Client: A tyrosine on one strand of my target touches several residues of a nanobody at once. The target is a cyclophilin-like domain-containing protein from Exiguobacterium: MEELNVSIRFETNLTAEALQARLPLTLSMQDLHQNEKYFYFDEPFPTNPERVGSIRAGDVMLYGDDCLVLFYKDVETSYAYTRIGRVEDFATLEPLLGSGTVELTFQK

The starting nanobody is: QLQLVESGGGLVQAGGSMRLSCAASGFIYNYRMGWHRQAPGKQRELVAKIGISGTYYDDSVKGRFTISRDNTKNTVYLQMNSLKVEDTAVYYCAATANDYPNDITYWGQGTQVTVSS

This is the structural model for those sequences.
Amino acid sequence: MEELNVSIRFETNLTAEALQARLPLTLSMQDLHQNEKYFYFDEPFPTNPERVGSIRAGDVMLYGDDCLVLFYKDVETSYAYTRIGRVEDFATLEPLLGSGTVELTFQK
Amino acid sequence: QLQLVESGGGLVQAGGSMRLSCAASGFIYNYRMGWHRQAPGKQRELVAKIGISGTYYDDSVKGRFTISRDNTKNTVYLQMNSLKVEDTAVYYCAATANDYPNDITYWGQGTQVTVSS
């Protein structure tokens, strides 16, 4: 079983701090429309949602108060997110993500 | 579309127990289910949440309250033990679909819980 390691360059905000405090984590992330991977946590996060408009591949966001989203395509969106950060070395990760559910290990 | 109806509230002495039920009008197996409460003059707060695989409790109720679900009956329960006067509130059932990015939260009408000393 291949383990895919992810490191995030975090924003400076309460939401990012809350995720950092829970690392490392191994998450089985679902896919939406071959644009993003997502995972629902049981415990809520602090939020400060905003309509970001444009998403870049590698952006990591929170949807609502419990849904972690990792984007791997550039996307225009009308949905609101709280920014968490960006995946470090995304170019290495991107070809390994595939189009389905993927297991990712988020490192400190 | 999903309707939630709470029941089981009422008056109870401090130290007592009470069980709330939340009956849903449809299948709940894909929903994150929760109980919130709103005391007079306060904002509504999350008390407990049960997802597909895990539960969450606010620190003020840990060890005293237990959330559970029966997906075959489309019902969620909140068992409340060792009740305190500060637990007095209207308790609301909530259901949020796992339908990213189209999550919608449905709310019940609320049931009053009054804890007397």

Consultant: That is target Y40, which meets the binder's CDR1 and CDR3 loops. Numbering runs sequentially along each chain, without an antibody scheme. All structures and outcomes here are computed rather than measured.

Client: Would T96V with D103P in the binder's CDR3 disrupt binding?

Consultant: Yes, predicted binding is severely disrupted. T96 has no stable contact, but D103 hydrogen-bonds to target Y40 and rests against both it and Y63. The variant has no reliable pose. Proline removes a polar side chain and restricts the backbone, though this pair alone cannot assign blame.

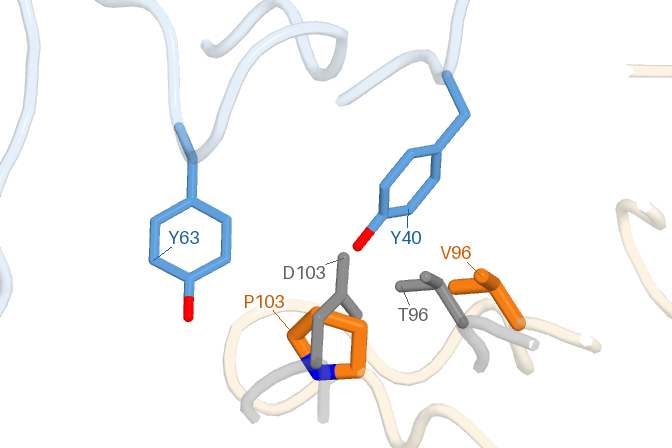
D103P and T96V, with old side chains gray, new ones orange, and target Y40 and Y63 blue. Here and below, any dashes link polar atoms that lie close in one sampled model; the description keeps to bonds found in a majority of the models.

Client: Does the design with I52N and D99P outperform the baseline, our best so far?

Consultant: No, it is predicted to underperform badly, with no dependable placement. I52 in CDR2 has no steady contact, while D99 in CDR3 makes a backbone hydrogen bond to target Y40. Proline may distort that loop, but I52N could also contribute.

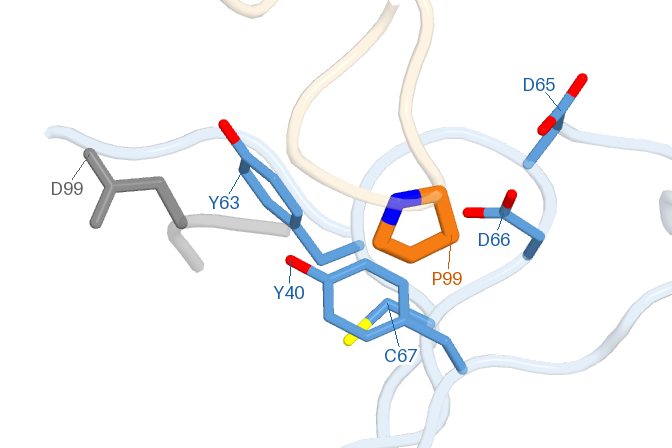
D99P, laid onto the earlier pose, near target Y40, Y63 and D66.

Client: Tell me plainly whether Y56E helps or harms.

Consultant: It greatly harms predicted binding. Y56 in CDR2 lies against target E43 and P44. Glutamate gives up the ring and would put a negative charge beside E43, a plausible reason that no convincing pose remains.

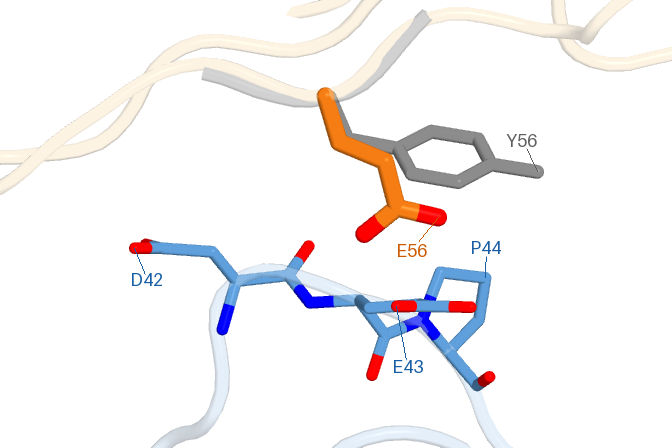
Y56E, laid onto the earlier pose, beside target D42, E43 and P44.

Client: Does binding rise after P101L?

Consultant: No, modelled binding falls steeply, and the pose becomes uncertain. P101 in CDR3 touches target L32 and Y79 and makes a backbone hydrogen bond to Y63. Leucine is also nonpolar, so proline's compact shape or rigidity probably matters.

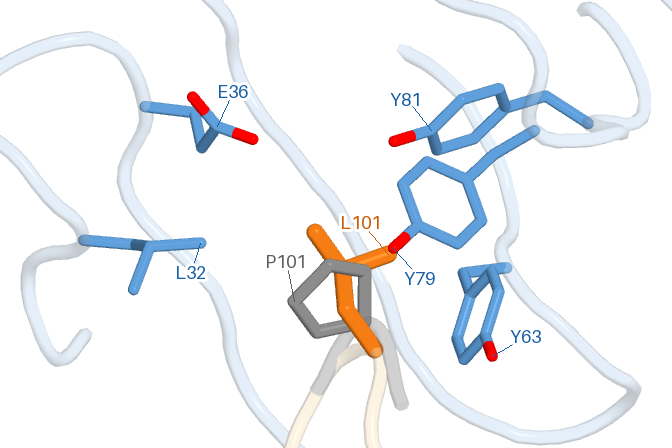
P101L among target L32, Y63 and Y79.

Client: With A97S and D99P, would you call the binder stronger or weaker?

Consultant: Much weaker, by prediction, and not reliably placed. In CDR3, A97 only grazes target Y40, and D99 has its backbone bond there. Two poor designs now share D99P, which casts suspicion on it without isolating it.

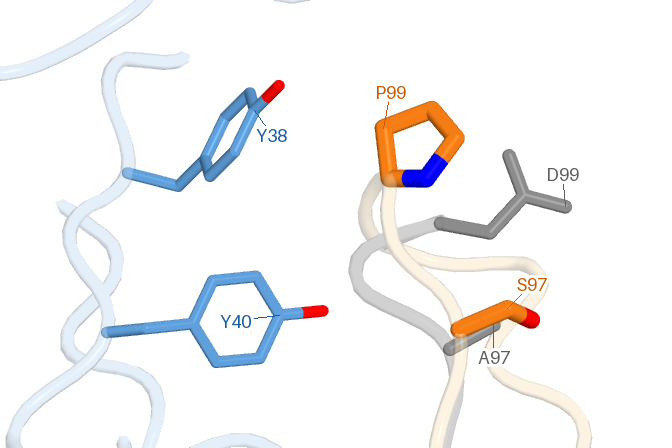
D99P and A97S near target Y38 and Y40.

Client: Does D103P alone give better affinity than the baseline?

Consultant: No, far poorer predicted affinity, with no trustworthy pose. It can therefore do the damage without T96V. I infer that the loop needs aspartate's contacts with target Y40 and Y63, or a backbone shape that proline forbids.

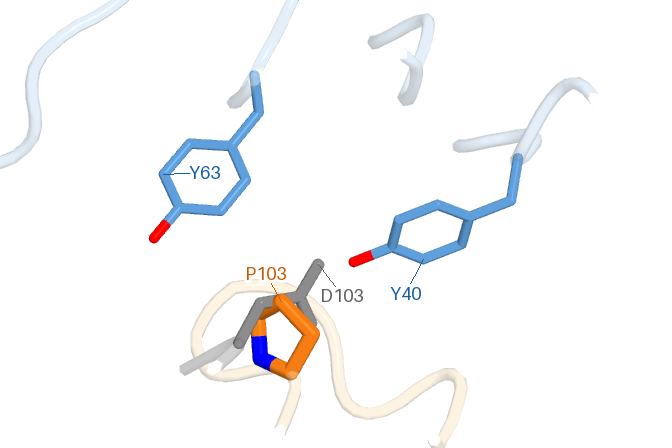
D103P beside target Y40 and Y63.

Client: Would N98S with Y100F disrupt binding?

Consultant: Yes, drastically in the prediction, leaving no clear pose. In CDR3, N98 leans on target Y40. Y100 nestles among target L32, E36, Y38, Y40, Y63, C67, V69 and Y81, hydrogen-bonding to E36 and Y81 and, through its backbone, to Y40. Phenylalanine lacks the hydroxyl for those side-chain bonds, a likely cost, although N98S may share responsibility.

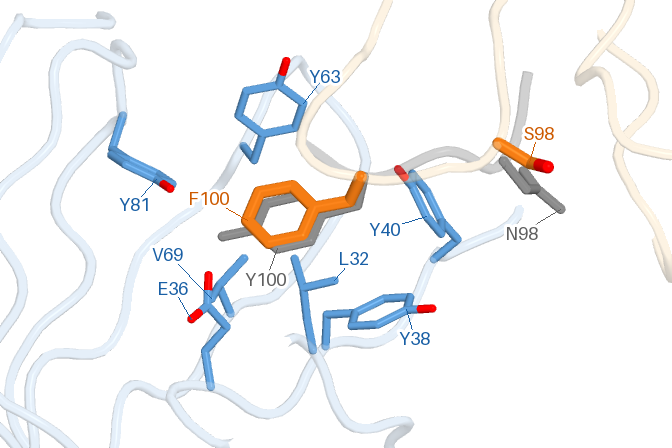
Y100F and N98S with target E36, Y40 and Y81.

Client: Is it fair to say N98Q with Y100W outperforms the baseline?

Consultant: No, it is expected to do far worse, and its placement is unresolved. Tryptophan is bulkier and lacks tyrosine's hydroxyl, so it may suit the pocket poorly. Glutamine also lengthens the side chain against target Y40, and the effects cannot be separated.

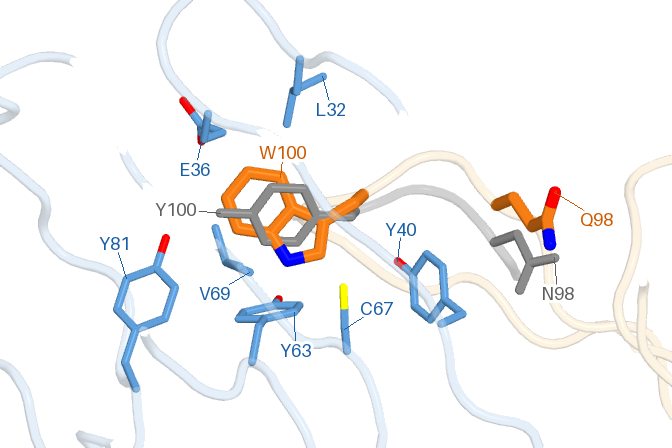
Y100W and N98Q with target E36, Y40, Y63 and Y81.

Client: Do Y29S and A97T together help or harm?

Consultant: They help predicted binding, and both enter the baseline. Position 29 in CDR1 has no stable contact before or after. T97 loses alanine's faint touch on target Y40, and binder D99 loses its backbone bond there, so that bond appears dispensable. The contacts do not explain the gain.

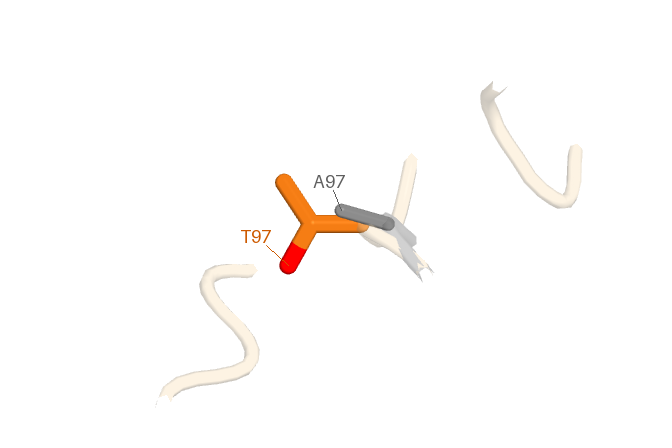
A97T, with no target residue close enough to draw.

Client: Does binding rise after Y100V and N102V?

Consultant: No, computed binding drops sharply, with no credible pose. Valine is too short to fill the pocket as Y100 does, and cannot reproduce the hydrogen bond from N102 in CDR3 to target Y79. Either loss could matter.

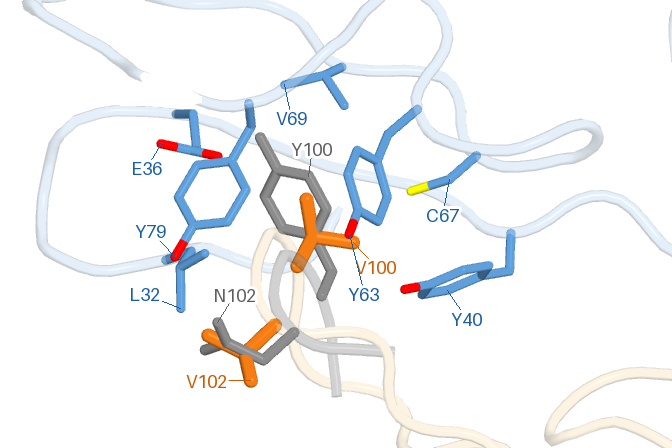
Y100V and N102V near target E36, Y40 and Y79.

Client: Would Y56I with Y100V make a stronger or weaker binder?

Consultant: A far weaker one is predicted, with no settled placement. Smaller, branched side chains replace both the ring against target E43 and P44 and the ring in the pocket, probably eroding two patches at once.

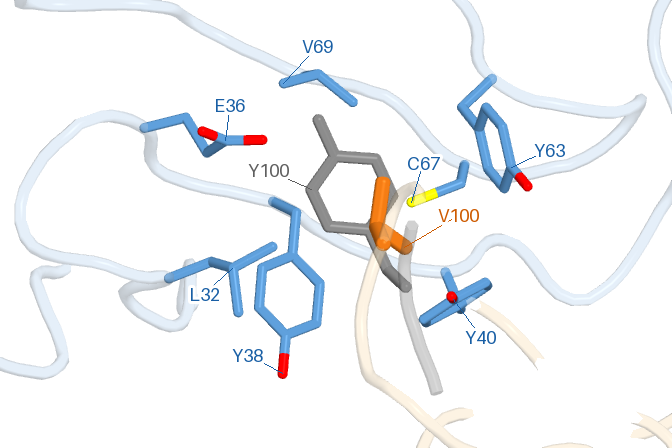
Y100V among target L32, E36, Y38 and Y40.

Client: Does M33I give better affinity than the baseline?

Consultant: Yes, better predicted affinity, so it is kept. Neither side chain at this CDR1 position steadily contacts the target. However, binder I52 now rests on target Y40, and binder I52 and S53 gain backbone hydrogen bonds to target D42. Isoleucine may act indirectly, by adjusting how CDR2 sits.

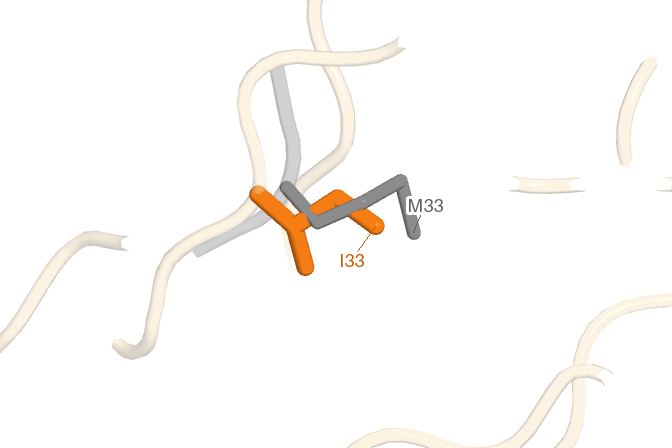
M33I, with no target residue within drawing range.

Client: Would P101Y disrupt binding?

Consultant: Yes, modelled binding suffers heavily, and no pose is dependable. Like leucine, tyrosine replaces the small, rigid ring against target L32 and Y79 with something larger. Aromatic neighbors apparently do not make this a place for another aromatic.

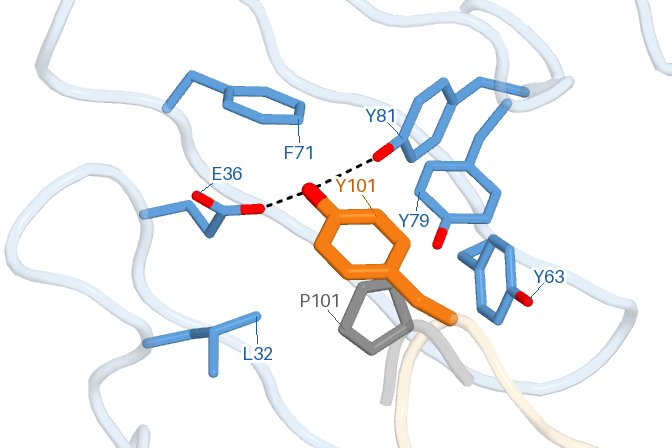
P101Y near target L32, Y63, F71 and Y79.

Client: Does the design with K49R and S53R outperform the baseline?

Consultant: It does in the prediction, and both CDR2 substitutions carry forward. In the baseline, K49 touches target D42, hydrogen-bonds to its backbone and forms a salt bridge with D66. R49 instead pairs with both D65 and D66, as suits arginine's broad charged tip. R53 gives up serine's side-chain bond to target D42 but keeps the backbone one, adding contact with F39 and a hydrogen bond to Y40's backbone. Neither substitution can take sole credit.

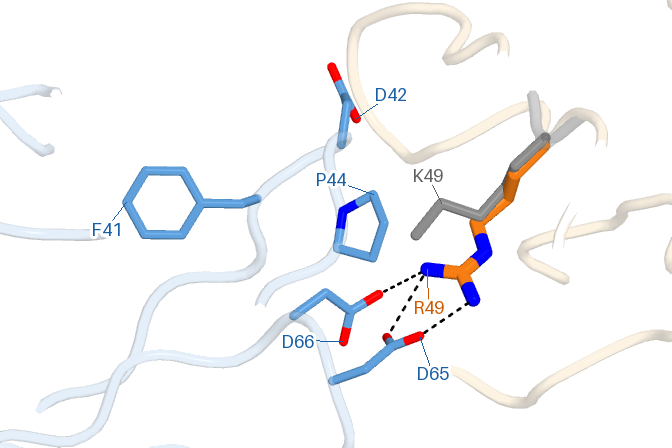
K49R with target D42, D65 and D66.

Client: Plainly, do R49N and R53Y help or harm?

Consultant: They harm predicted binding greatly, leaving the pose in doubt. Neutral asparagine cannot form salt bridges with target D65 and D66, and tyrosine may not reproduce arginine's reach along F39 to Y40's backbone. Their shares are unknown.

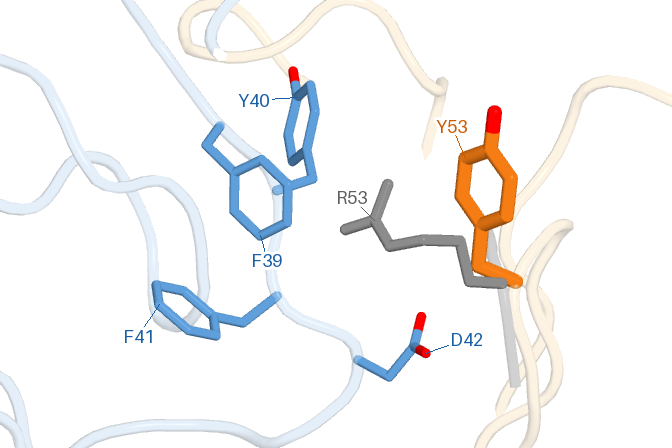
R53Y, laid onto the earlier pose, beside target F39, Y40 and D42.

Client: Does binding rise after R49T alone?

Consultant: No, expected binding falls a long way, without a reliable pose. Threonine is short and uncharged, which suggests that target D65 and D66 call for a long, positive partner here.

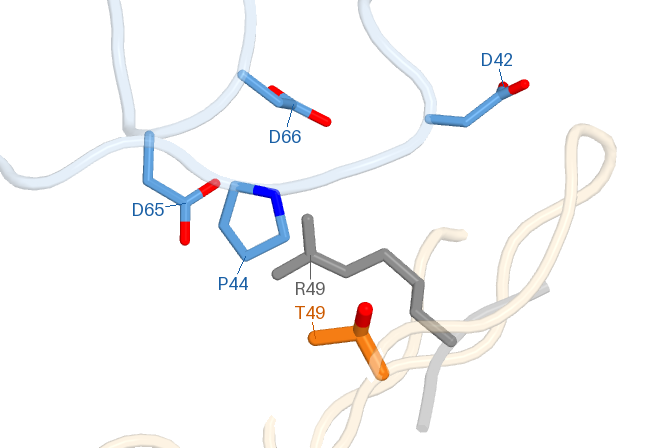
R49T near target D42, D65 and D66.

Client: Stronger or weaker with G51A and Y56L?

Consultant: Much weaker, as modelled. In CDR2, G51 brushes target D42, while A51 has no stable contact. L56 leaves target E43 and P44 and merely grazes H33. Binder L46 also loses target P44, binder R53 loses target F39, and binder G54 loses its backbone bond to target D42. That flank seems to shift, and either substitution could be the cause.

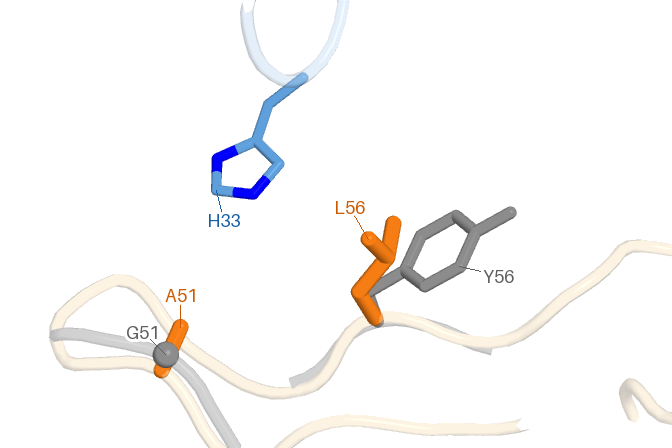
Y56L and G51A near target H33, with the old binder laid onto the new pose.

Client: Does Y100P give better affinity than the baseline?

Consultant: No, much poorer computed affinity. Proline still touches target Y38, Y40, Y63 and C67, but loses L32, E36, V69, Y81 and tyrosine's hydrogen bonds. Binder P101 trades packing against target L32 for Y63, and binder D103 stops resting on target Y40. Partly filling the pocket seems insufficient.

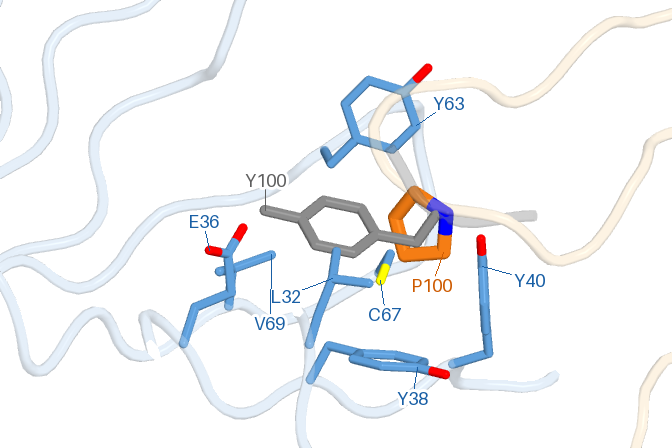
Y100P among target Y38, Y40, Y63 and C67.

Client: Which design is best overall?

Consultant: The one carrying Y29S, M33I, K49R, S53R and A97T. It is predicted to bind far better than the start, with a confidently modelled interface: QLQLVESGGGLVQAGGSMRLSCAASGFISNYRIGWHRQAPGKQRELVARIGIRGTYYDDSVKGRFTISRDNTKNTVYLQMNSLKVEDTAVYYCAATTNDYPNDITYWGQGTQVTVSS

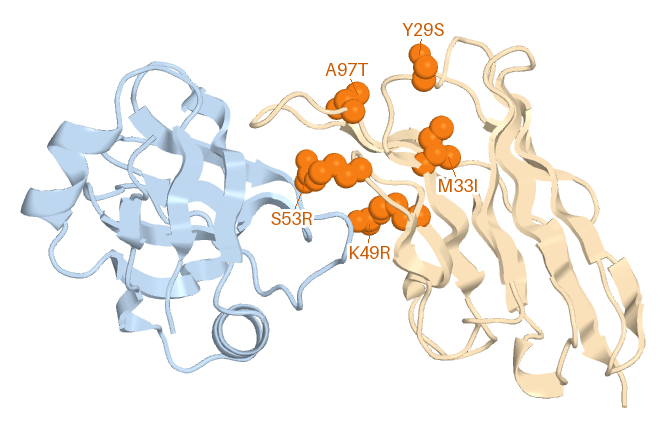
The final complex, target pale blue and binder pale orange, with side chains that differ from the start as orange spheres.

Client: What does this target want from a binder?

Consultant: In CDR3, the predictions favor tyrosine at 100, filling a largely nonpolar pocket and bonding to target E36 and Y81, followed by compact proline at 101. Polar N102 and D103 supply hydrogen bonds to target Y79 and Y40, respectively.

They also favor positive charge facing target D65 and D66, supplied by binder R49 with R32 alongside, and tyrosine at 56 against target E43 and P44. The backbone of binder residues 52 to 54 holds target D42, while R53 reaches target F39. Away from direct contact, they prefer isoleucine at 33, and S29 with T97 as a pair.

They argue against proline at 100 or 103, and probably 99, bulky residues at 101, negative charge at 56, and short, neutral side chains at 49. Even other aromatics at 100 look risky, though those appear only alongside a second substitution.